Fitting a minibinder to a basic site on a WGR domain

This site poses the problem of gripping a surface that mixes flexible, positively charged lysines and arginines with flat tyrosine rings, spread over strands, a helix and a loop. The target is a WGR domain-containing protein from Gammaproteobacteria, possibly just one domain of it, and the binder is a helical protein of 88 residues. Nothing here comes from an assay: every structure and every effect on binding is a model's prediction.

Target sequence: MADKLIHEWYLEHCNAAENKNKFYEIMIWERGGKFYIARRYGRIGNNTKAKEIAEFEQFLSAEVKAQELVSAKQFSRKDRYTPVRNIRHNEPNVLTKSAKPQPKKPSKPAAPRKAEVSETDFWSGMVLA

Starting binder: GIEEFEEHVKQLEKLLKKYKKVKKLAEKNPKNKKLKNLMDEIEHEMDPYDYLISRGISAFSGVNNRDMSIEEMLKFAKELVKVLKKLQ

In silico complex, binder last:
Amino acid sequence: MADKLIHEWYLEHCNAAENKNKFYEIMIWERGGKFYIARRYGRIGNNTKAKEIAEFEQFLSAEVKAQELVSAKQFSRKDRYTPVRNIRHNEPNVLTKSAKPQPKKPSKPAAPRKAEVSETDFWSGMVLA
Amino acid sequence: GIEEFEEHVKQLEKLLKKYKKVKKLAEKNPKNKKLKNLMDEIEHEMDPYDYLISRGISAFSGVNNRDMSIEEMLKFAKELVKVLKKLQ
């Protein structure tokens, strides 16, 4: 059974003065009832291969880690990346052994605001979801 | 909390030591693409810790650390951990 792409974040950083024209991509894949994070990066236009960097039993754990990686690039003290794509390609299979009920699938927030580009807005979304 | 912040500091210190070793080898071998790629991989591993530690310093102390080097930030963060543990 082929791995299922669940979610994709794609970001870019361009700074001509420093000869920087690069991308950073984080994906969550579902494989055999588990979820792994794949990372791809390089110069924009290059077809670099993704590398698995972490694996989780639960989707929520993978999502928290992925959003942390994305936030680190988006709000970096160094090269700040601009989000370009944020796409849910498939819904995860969240049948788990956990005693807790599955949270309602996060949908797009009902009331996104301009201030949500801040680090605070990112963390609020993770906490409330 | 403080324990999580301290763990992030330890992880970034570990990765920075690895990064410096690889950087030294890469400087001696400037055409070696494997060493350049390894430096990039370590940098991407460091970035989430750099981000979380920077936020932790701001949250716990209010100190603006945007312009600190990684070494300066780590030195500050280690002292901050000591202070925070005394307040527990």

The binder presents its second helix to target Tyr41, Lys73 and their neighbours, while the following loop and third helix meet target Arg77. Each candidate makes a few changes to the template, meaning the best binder so far, and is compared with it.

The first candidate is M68V+S69W, in the binder's loop. Met68 hydrogen-bonds through its backbone to target Arg77, which Ser69 only grazes. Under these changes, predicted affinity falls sharply. No reliable binding pose emerges. A branched valine beside a bulky tryptophan may distort the loop, though either could be responsible.

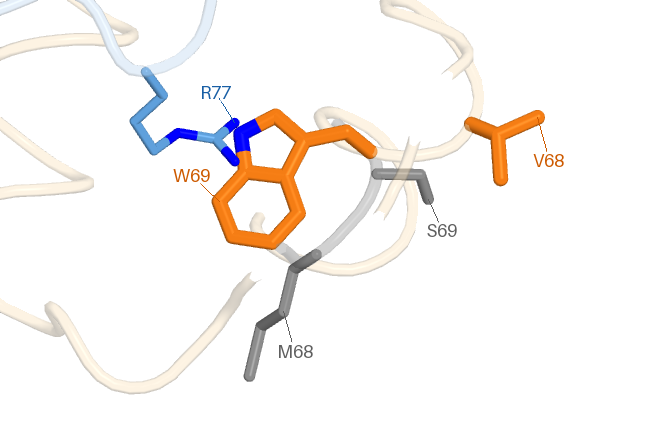
M68V+S69W laid onto the template's pose near target Arg77, with old side chains gray, new ones orange and target residues blue. Here and below, any dashes link polar atoms that lie close in one sampled model; the discussion ignores those that don't recur across predictions.

In D40E+N65T+M73F, binder Asp40 rests on target Tyr41, while Asn65 makes a backbone hydrogen bond to target Arg77 and Met73 packs against that arginine. This form is predicted to perform better than the template. All three contacts persist, and a shift in pose brings binder Tyr19 and Glu43 onto target Lys78, with Glu43 also near the like-charged target Asp79. Glutamate's longer reach or an aromatic ring against arginine could help, but the credit cannot be divided. This candidate becomes the template.

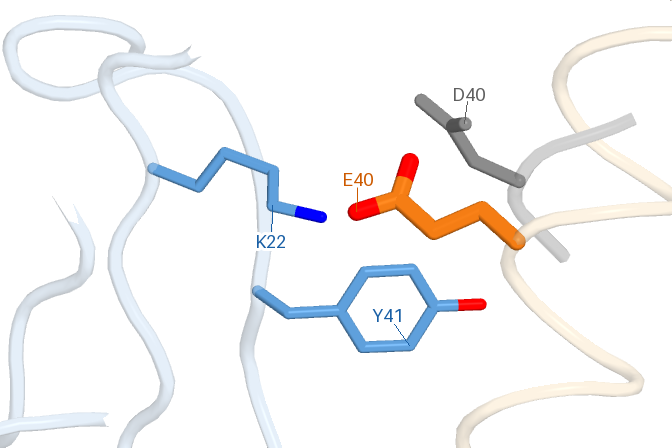
D40E with target Lys22 and Tyr41.

E13D+K14A+E45D alters two residues in the binder's first helix and one in its second, none in steady contact with the target. If you make these changes, predicted binding goes down. Binder Asp45 forms a salt bridge to target Arg39, and the shifted pose pairs binder Glu41 and Asp47 with target Lys51 and Lys78, respectively, while Tyr19 and Glu43 let go. With this much new charge pairing, the contacts do not readily explain the loss.

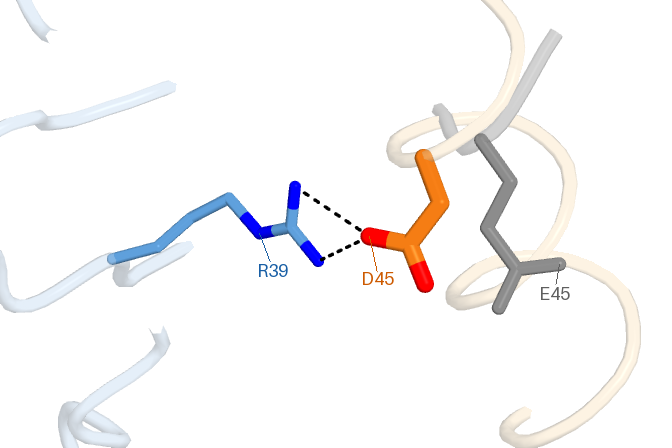
E45D with target Arg39.

Next the binder is changed by Y19W+D47H. Tyr19 hydrogen-bonds to target Lys78; Asp47 packs and forms a salt bridge with target Lys73 and hydrogen-bonds to target Ser76. What follows in the model is a severe impairment. The binder docks differently, with Trp19 making no steady contact and His47 still packing and hydrogen-bonding with target Lys73. Losing both a hydroxyl and a negative charge beside lysines is a plausible cause.

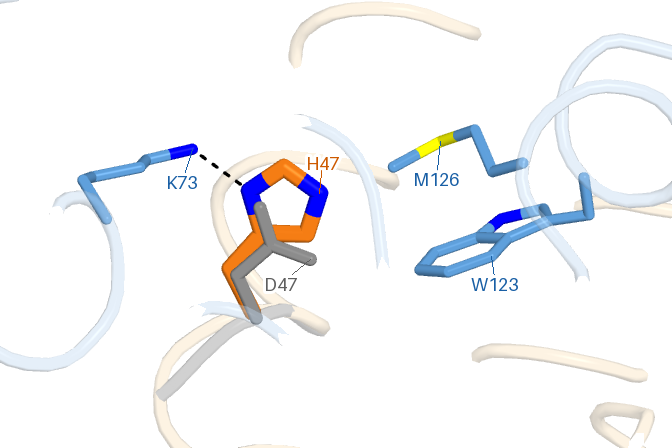
D47H with target Lys73, Trp123 and Met126, the template laid onto the new pose.

E41G+R55K concerns the binder's second helix, where Glu41 brushes target Tyr41 and Arg55 brushes target Trp123. The pair is predicted to make it bind much worse. Gly41 stays marginal and Lys55 has no steady partner, while binder Tyr19 and Glu43 lose target Lys78 and binder Asp47 loses target Ser76. Since the old contacts are so light, the cost may come from glycine loosening the helix.

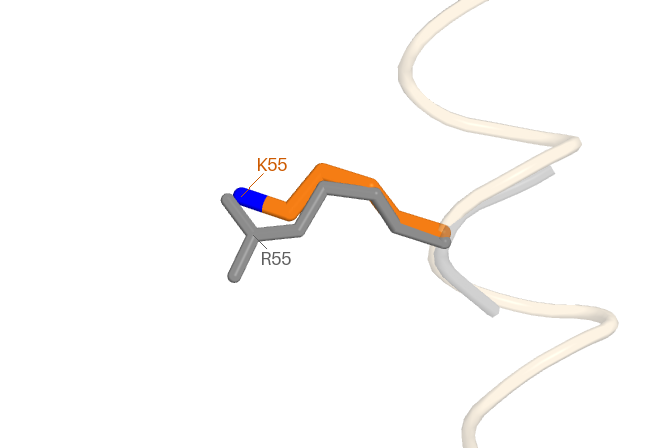
R55K, the template laid onto the new pose, with no target residue close enough to draw.

In D50T+G56R+L87F, binder Asp50 has a salt bridge to target Arg77, Gly56 lies lightly against target Phe122 and Trp123, and Leu87 has no steady contact. Under these changes, computed affinity drops steeply. In a different pose, Thr50 only skims the arginine, and neither Arg56 nor Phe87 finds a partner. Removing an acid and adding a base probably suits this positive surface poorly.

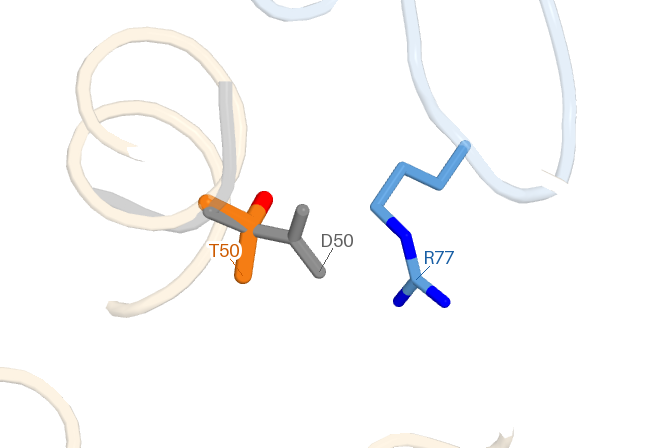
D50T with target Arg77, the template laid onto the new pose.

E43V+H44Y replaces binder Glu43, which packs on target Lys78 near Asp79, and binder His44, which sits against target Tyr24, Tyr41 and Lys73 and hydrogen-bonds to that lysine. This form is predicted to perform far worse than the template. The binder docks another way, with Val43 grazing target Met126. The new Tyr44 packs on the same residues plus target Arg39 but lacks the hydrogen bond, suggesting that a larger ring cannot stand in for histidine's well-placed nitrogen.

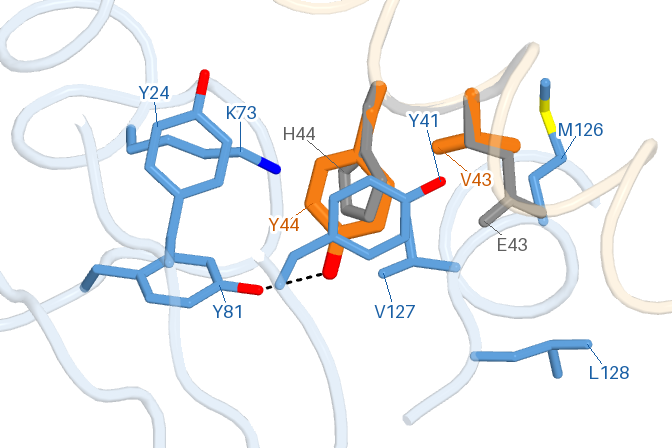
E43V+H44Y with target Tyr24, Tyr41, Lys73 and Met126, the template laid onto the new pose.

I2S+F5K+M68E changes binder Ile2 and Phe5, first-helix residues with no steady target contact, and Met68, whose backbone bonds to target Arg77. With these changes, predicted binding goes down heavily. The model cannot settle on a pose. Turning three hydrophobic residues polar may weaken the packing of the binder itself.

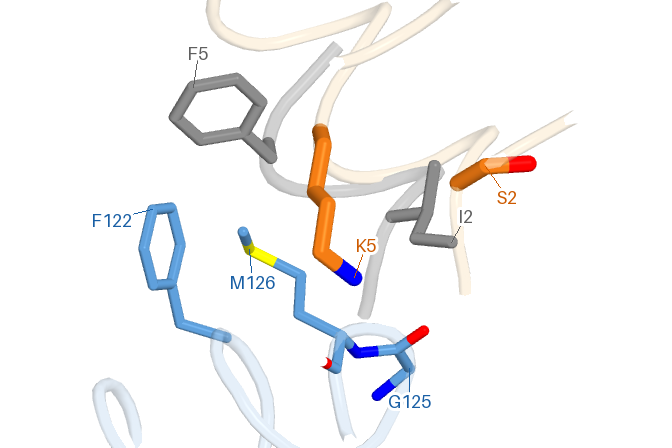
I2S+F5K laid onto the template's pose near target Phe122, Gly125 and Met126.

The binder is next changed by D50K+I57V+L87F. Of the old residues, only Asp50 steadily engages the target, through its salt bridge to Arg77. The modelled result is a large impairment. No dependable pose is found. Lysine would put a positive charge against that arginine, a likely source of repulsion, although the other changes may contribute.

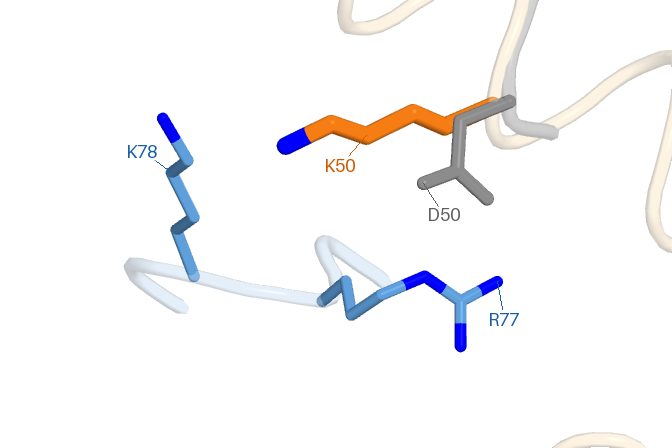
D50K laid onto the template's pose near target Arg77 and Lys78.

In L52F+M68I, binder Leu52 packs on target Glu68 and binder Met68 supplies its backbone bond to target Arg77. The pair is predicted to make the design bind worse. Ile68 keeps that bond, but Phe52 packs on target Met126 instead. Binder Glu41 gains a salt bridge to target Lys51 as binder Tyr19 and Glu43 leave target Lys78. The larger ring may fit less well against the target's helix.

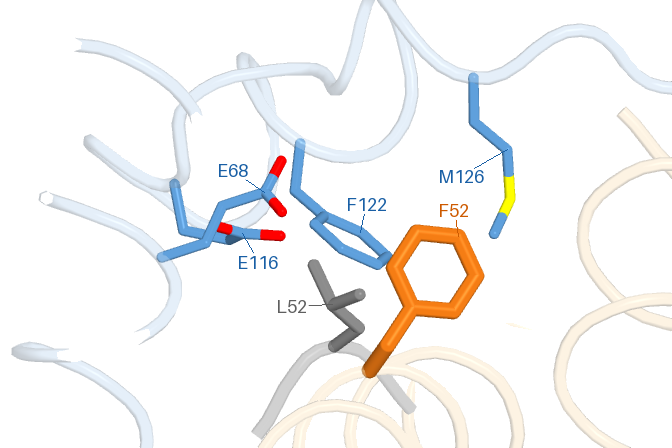
L52F with target Glu68, Glu116, Phe122 and Met126.

E43Y+G56W+M68E involves binder Glu43, on target Lys78 and near Asp79; Gly56, just reaching target Phe122 and Trp123; and Met68, backbone-bonded to target Arg77. Under these changes, predicted affinity goes down. Tyr43 keeps the packing and adds hydrogen bonds to target Ser76 and the Asp79 backbone, while Trp56 has no steady contact. The new bonds do not account for a loss, so tryptophan's bulk or the missing methionine may outweigh them. Binder Glu68 retains the backbone bond, showing that M68E need not abolish docking.

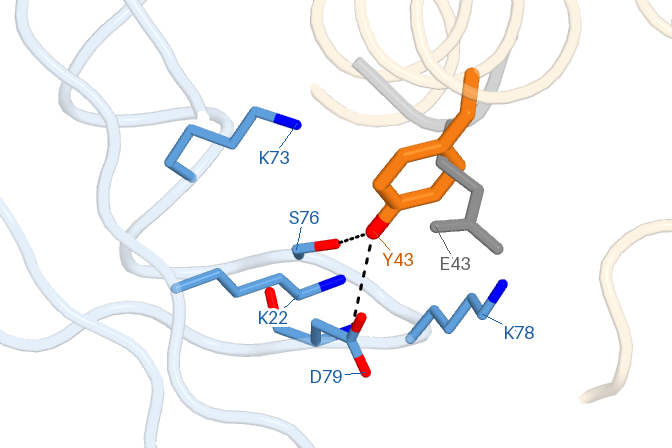
E43Y with target Lys22, Lys73, Ser76, Lys78 and Asp79.

In A59M+T65Y+R66Q, binder Ala59 has no steady contact, Thr65 bonds through its backbone to target Arg77, and Arg66 packs on target Arg80 despite their like charges. This form performs worse than the template in the model. Met59 finds no partner, Tyr65 trades the bond for packing, and Gln66 scarcely reaches either arginine. Binder Tyr19 and Glu43 also lose target Lys78. Any relief from repulsion seems too small to repay the lost contacts.

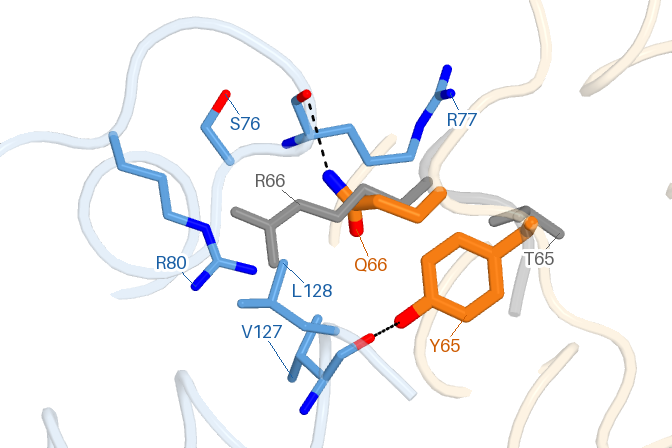
T65Y+R66Q with target Ser76, Arg77 and Arg80, the template laid onto the new pose.

H44L+R66V+L87F replaces binder His44, between target Tyr24, Tyr41 and Lys73, along with Arg66, against target Arg80, and the non-contacting Leu87. If you make these changes, expected binding falls a long way. In a different pose, Leu44 packs on the tyrosines and target Arg39 but loses Lys73, Val66 grazes target Arg77, and Phe87 has no steady contact. Leucine's inability to hydrogen-bond is a likely factor. However, every candidate carrying L87F so far fares much worse, so it too is suspect.

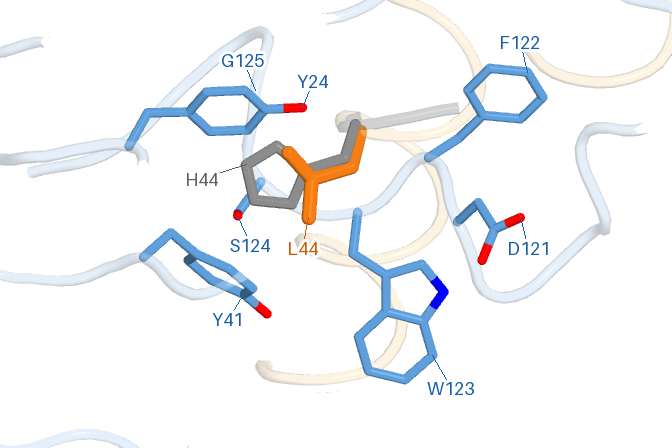
H44L with target Tyr24, Tyr41, Phe122 and Trp123, the template laid onto the new pose.

The binder is then changed by K14A+E45D, at two residues lacking steady target contact. What follows is a predicted enhancement. Binder Asp45 forms a salt bridge to target Arg39 and binder Glu41 another to target Lys51, while binder Tyr19 and Glu43 leave target Lys78, relieving the closeness of Glu43 to target Asp79. The shorter acid probably places its charge better, though K14A may share the credit. This candidate differs from E13D+K14A+E45D only at position 13, which implicates E13D in that earlier loss, perhaps because aspartate supports a helix less well than glutamate. K14A+E45D is carried into the template.

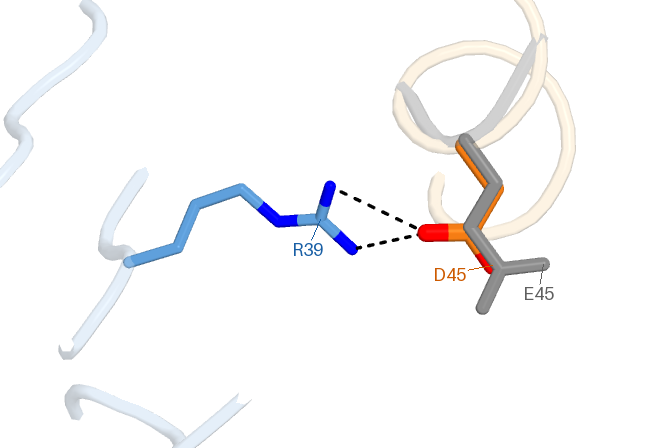
E45D with target Arg39, the previous template laid onto the new pose.

E41K+D45R reverses the charges of binder Glu41 and Asp45, the partners of target Lys51 and Arg39. The pair is predicted to make the design bind worse. Both salt bridges disappear in a different pose, where Lys41 brushes target Tyr41 and Glu119, and Arg45 brushes target Glu116 and Glu119. This supports the inference that the basic strands prefer acids opposite them.

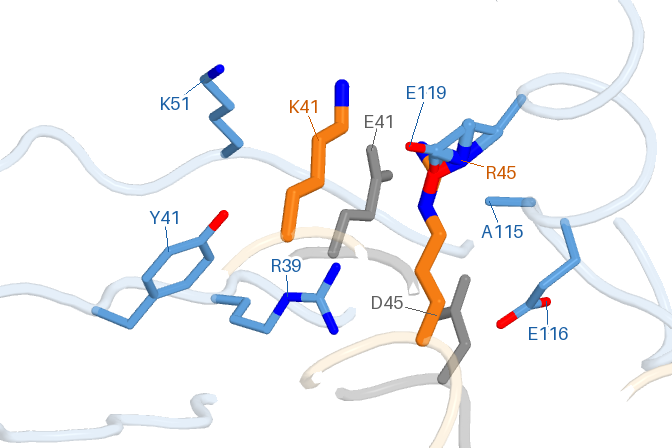
E41K+D45R with target Arg39, Tyr41, Lys51, Glu116 and Glu119.

In D50P+R66K+F73L, binder Asp50 pairs with target Arg77, Phe73 packs on it, and Arg66 packs on target Arg80. Under these changes, modelled affinity drops greatly. The binder sits differently, with Pro50 and Leu73 out of steady contact and Lys66 only skimming target Arg77. Proline removes the charge, as the other replacements of Asp50 do, and probably also disrupts the helix.

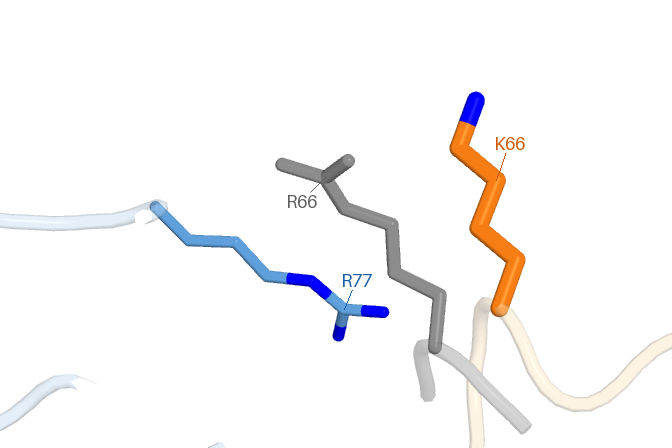
R66K with target Arg77, the template laid onto the new pose.

H44D+F73M replaces binder His44, which packs on target Tyr24 and Tyr41 and hydrogen-bonds to target Lys73, and binder Phe73, which lies on target Arg77. This form is predicted to perform far worse than the template. No trustworthy pose results. Since the starting binder docks with Met73, suspicion falls mainly on Asp44, which has no ring to set against the tyrosines and is costly to bury.

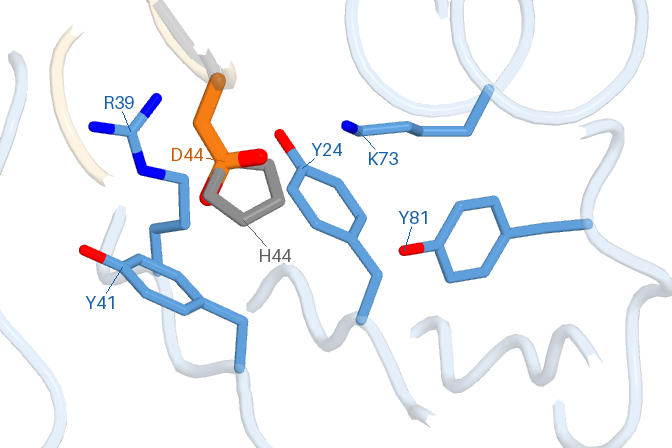
H44D laid onto the template's pose near target Tyr24, Arg39, Tyr41, Lys73 and Tyr81.

N29M+N32L+T65Q changes two binder loop asparagines with no steady target contact, plus Thr65, whose backbone bonds to target Arg77. With these changes, predicted binding goes down sharply. The pose becomes too uncertain to read contacts from. Asparagines often stabilize turns and cap helices, so the damage may lie in the binder's own shape.

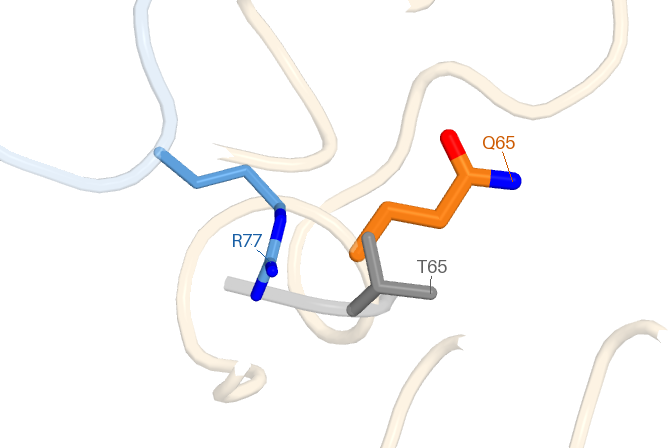
T65Q laid onto the template's pose near target Arg77.

The best design overall carries K14A+D40E+E45D+N65T+M73F. It is predicted to bind far better than the starting binder, with a confidently modelled interface.

Final binder: GIEEFEEHVKQLEALLKKYKKVKKLAEKNPKNKKLKNLMEEIEHDMDPYDYLISRGISAFSGVNTRDMSIEEFLKFAKELVKVLKKLQ

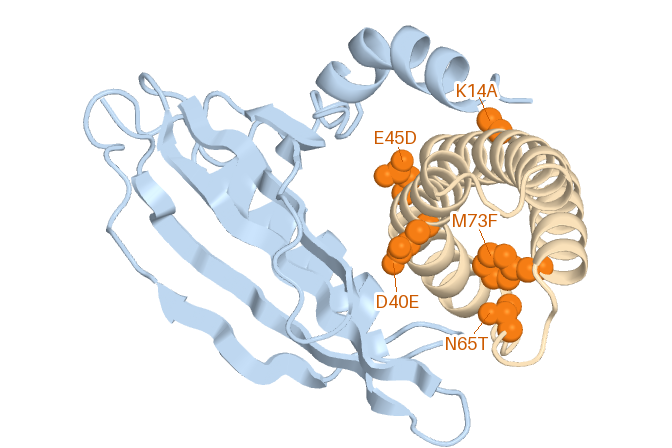
The final complex, with the target pale blue, the binder pale orange and side chains that differ from the start as orange spheres.

For this target, the predictions favor a helix that presents a row of acids: binder Glu41 to target Lys51, Asp45 to target Arg39, Asp47 to target Lys73 and Asp50 to target Arg77. Among them they favor histidine at binder position 44, which both packs on target Tyr24 and Tyr41 and hydrogen-bonds to target Lys73. Binder Glu40 adds packing on target Tyr41, and binder Pro48, Tyr51 and Leu52 cover the target's helix at Glu68, Leu69, Ser71 and Ala72. Target Arg77 is further held by the backbones of binder Thr65 and Met68 and by the ring of binder Phe73, with binder Arg66 resting on target Arg80 nearby.

The predictions disfavor neutralizing or reversing those acids, replacing His44, adding bulk at binder positions 52 and 56 or in the loop facing target Arg77, and putting glycine or proline into the contact helix in place of an acid. They also suggest care with residues that may hold the binder's fold together, even away from the target. Because the changes come in groups, these preferences are inferences, strongest for His44 and Asp50, where several different replacements point the same way.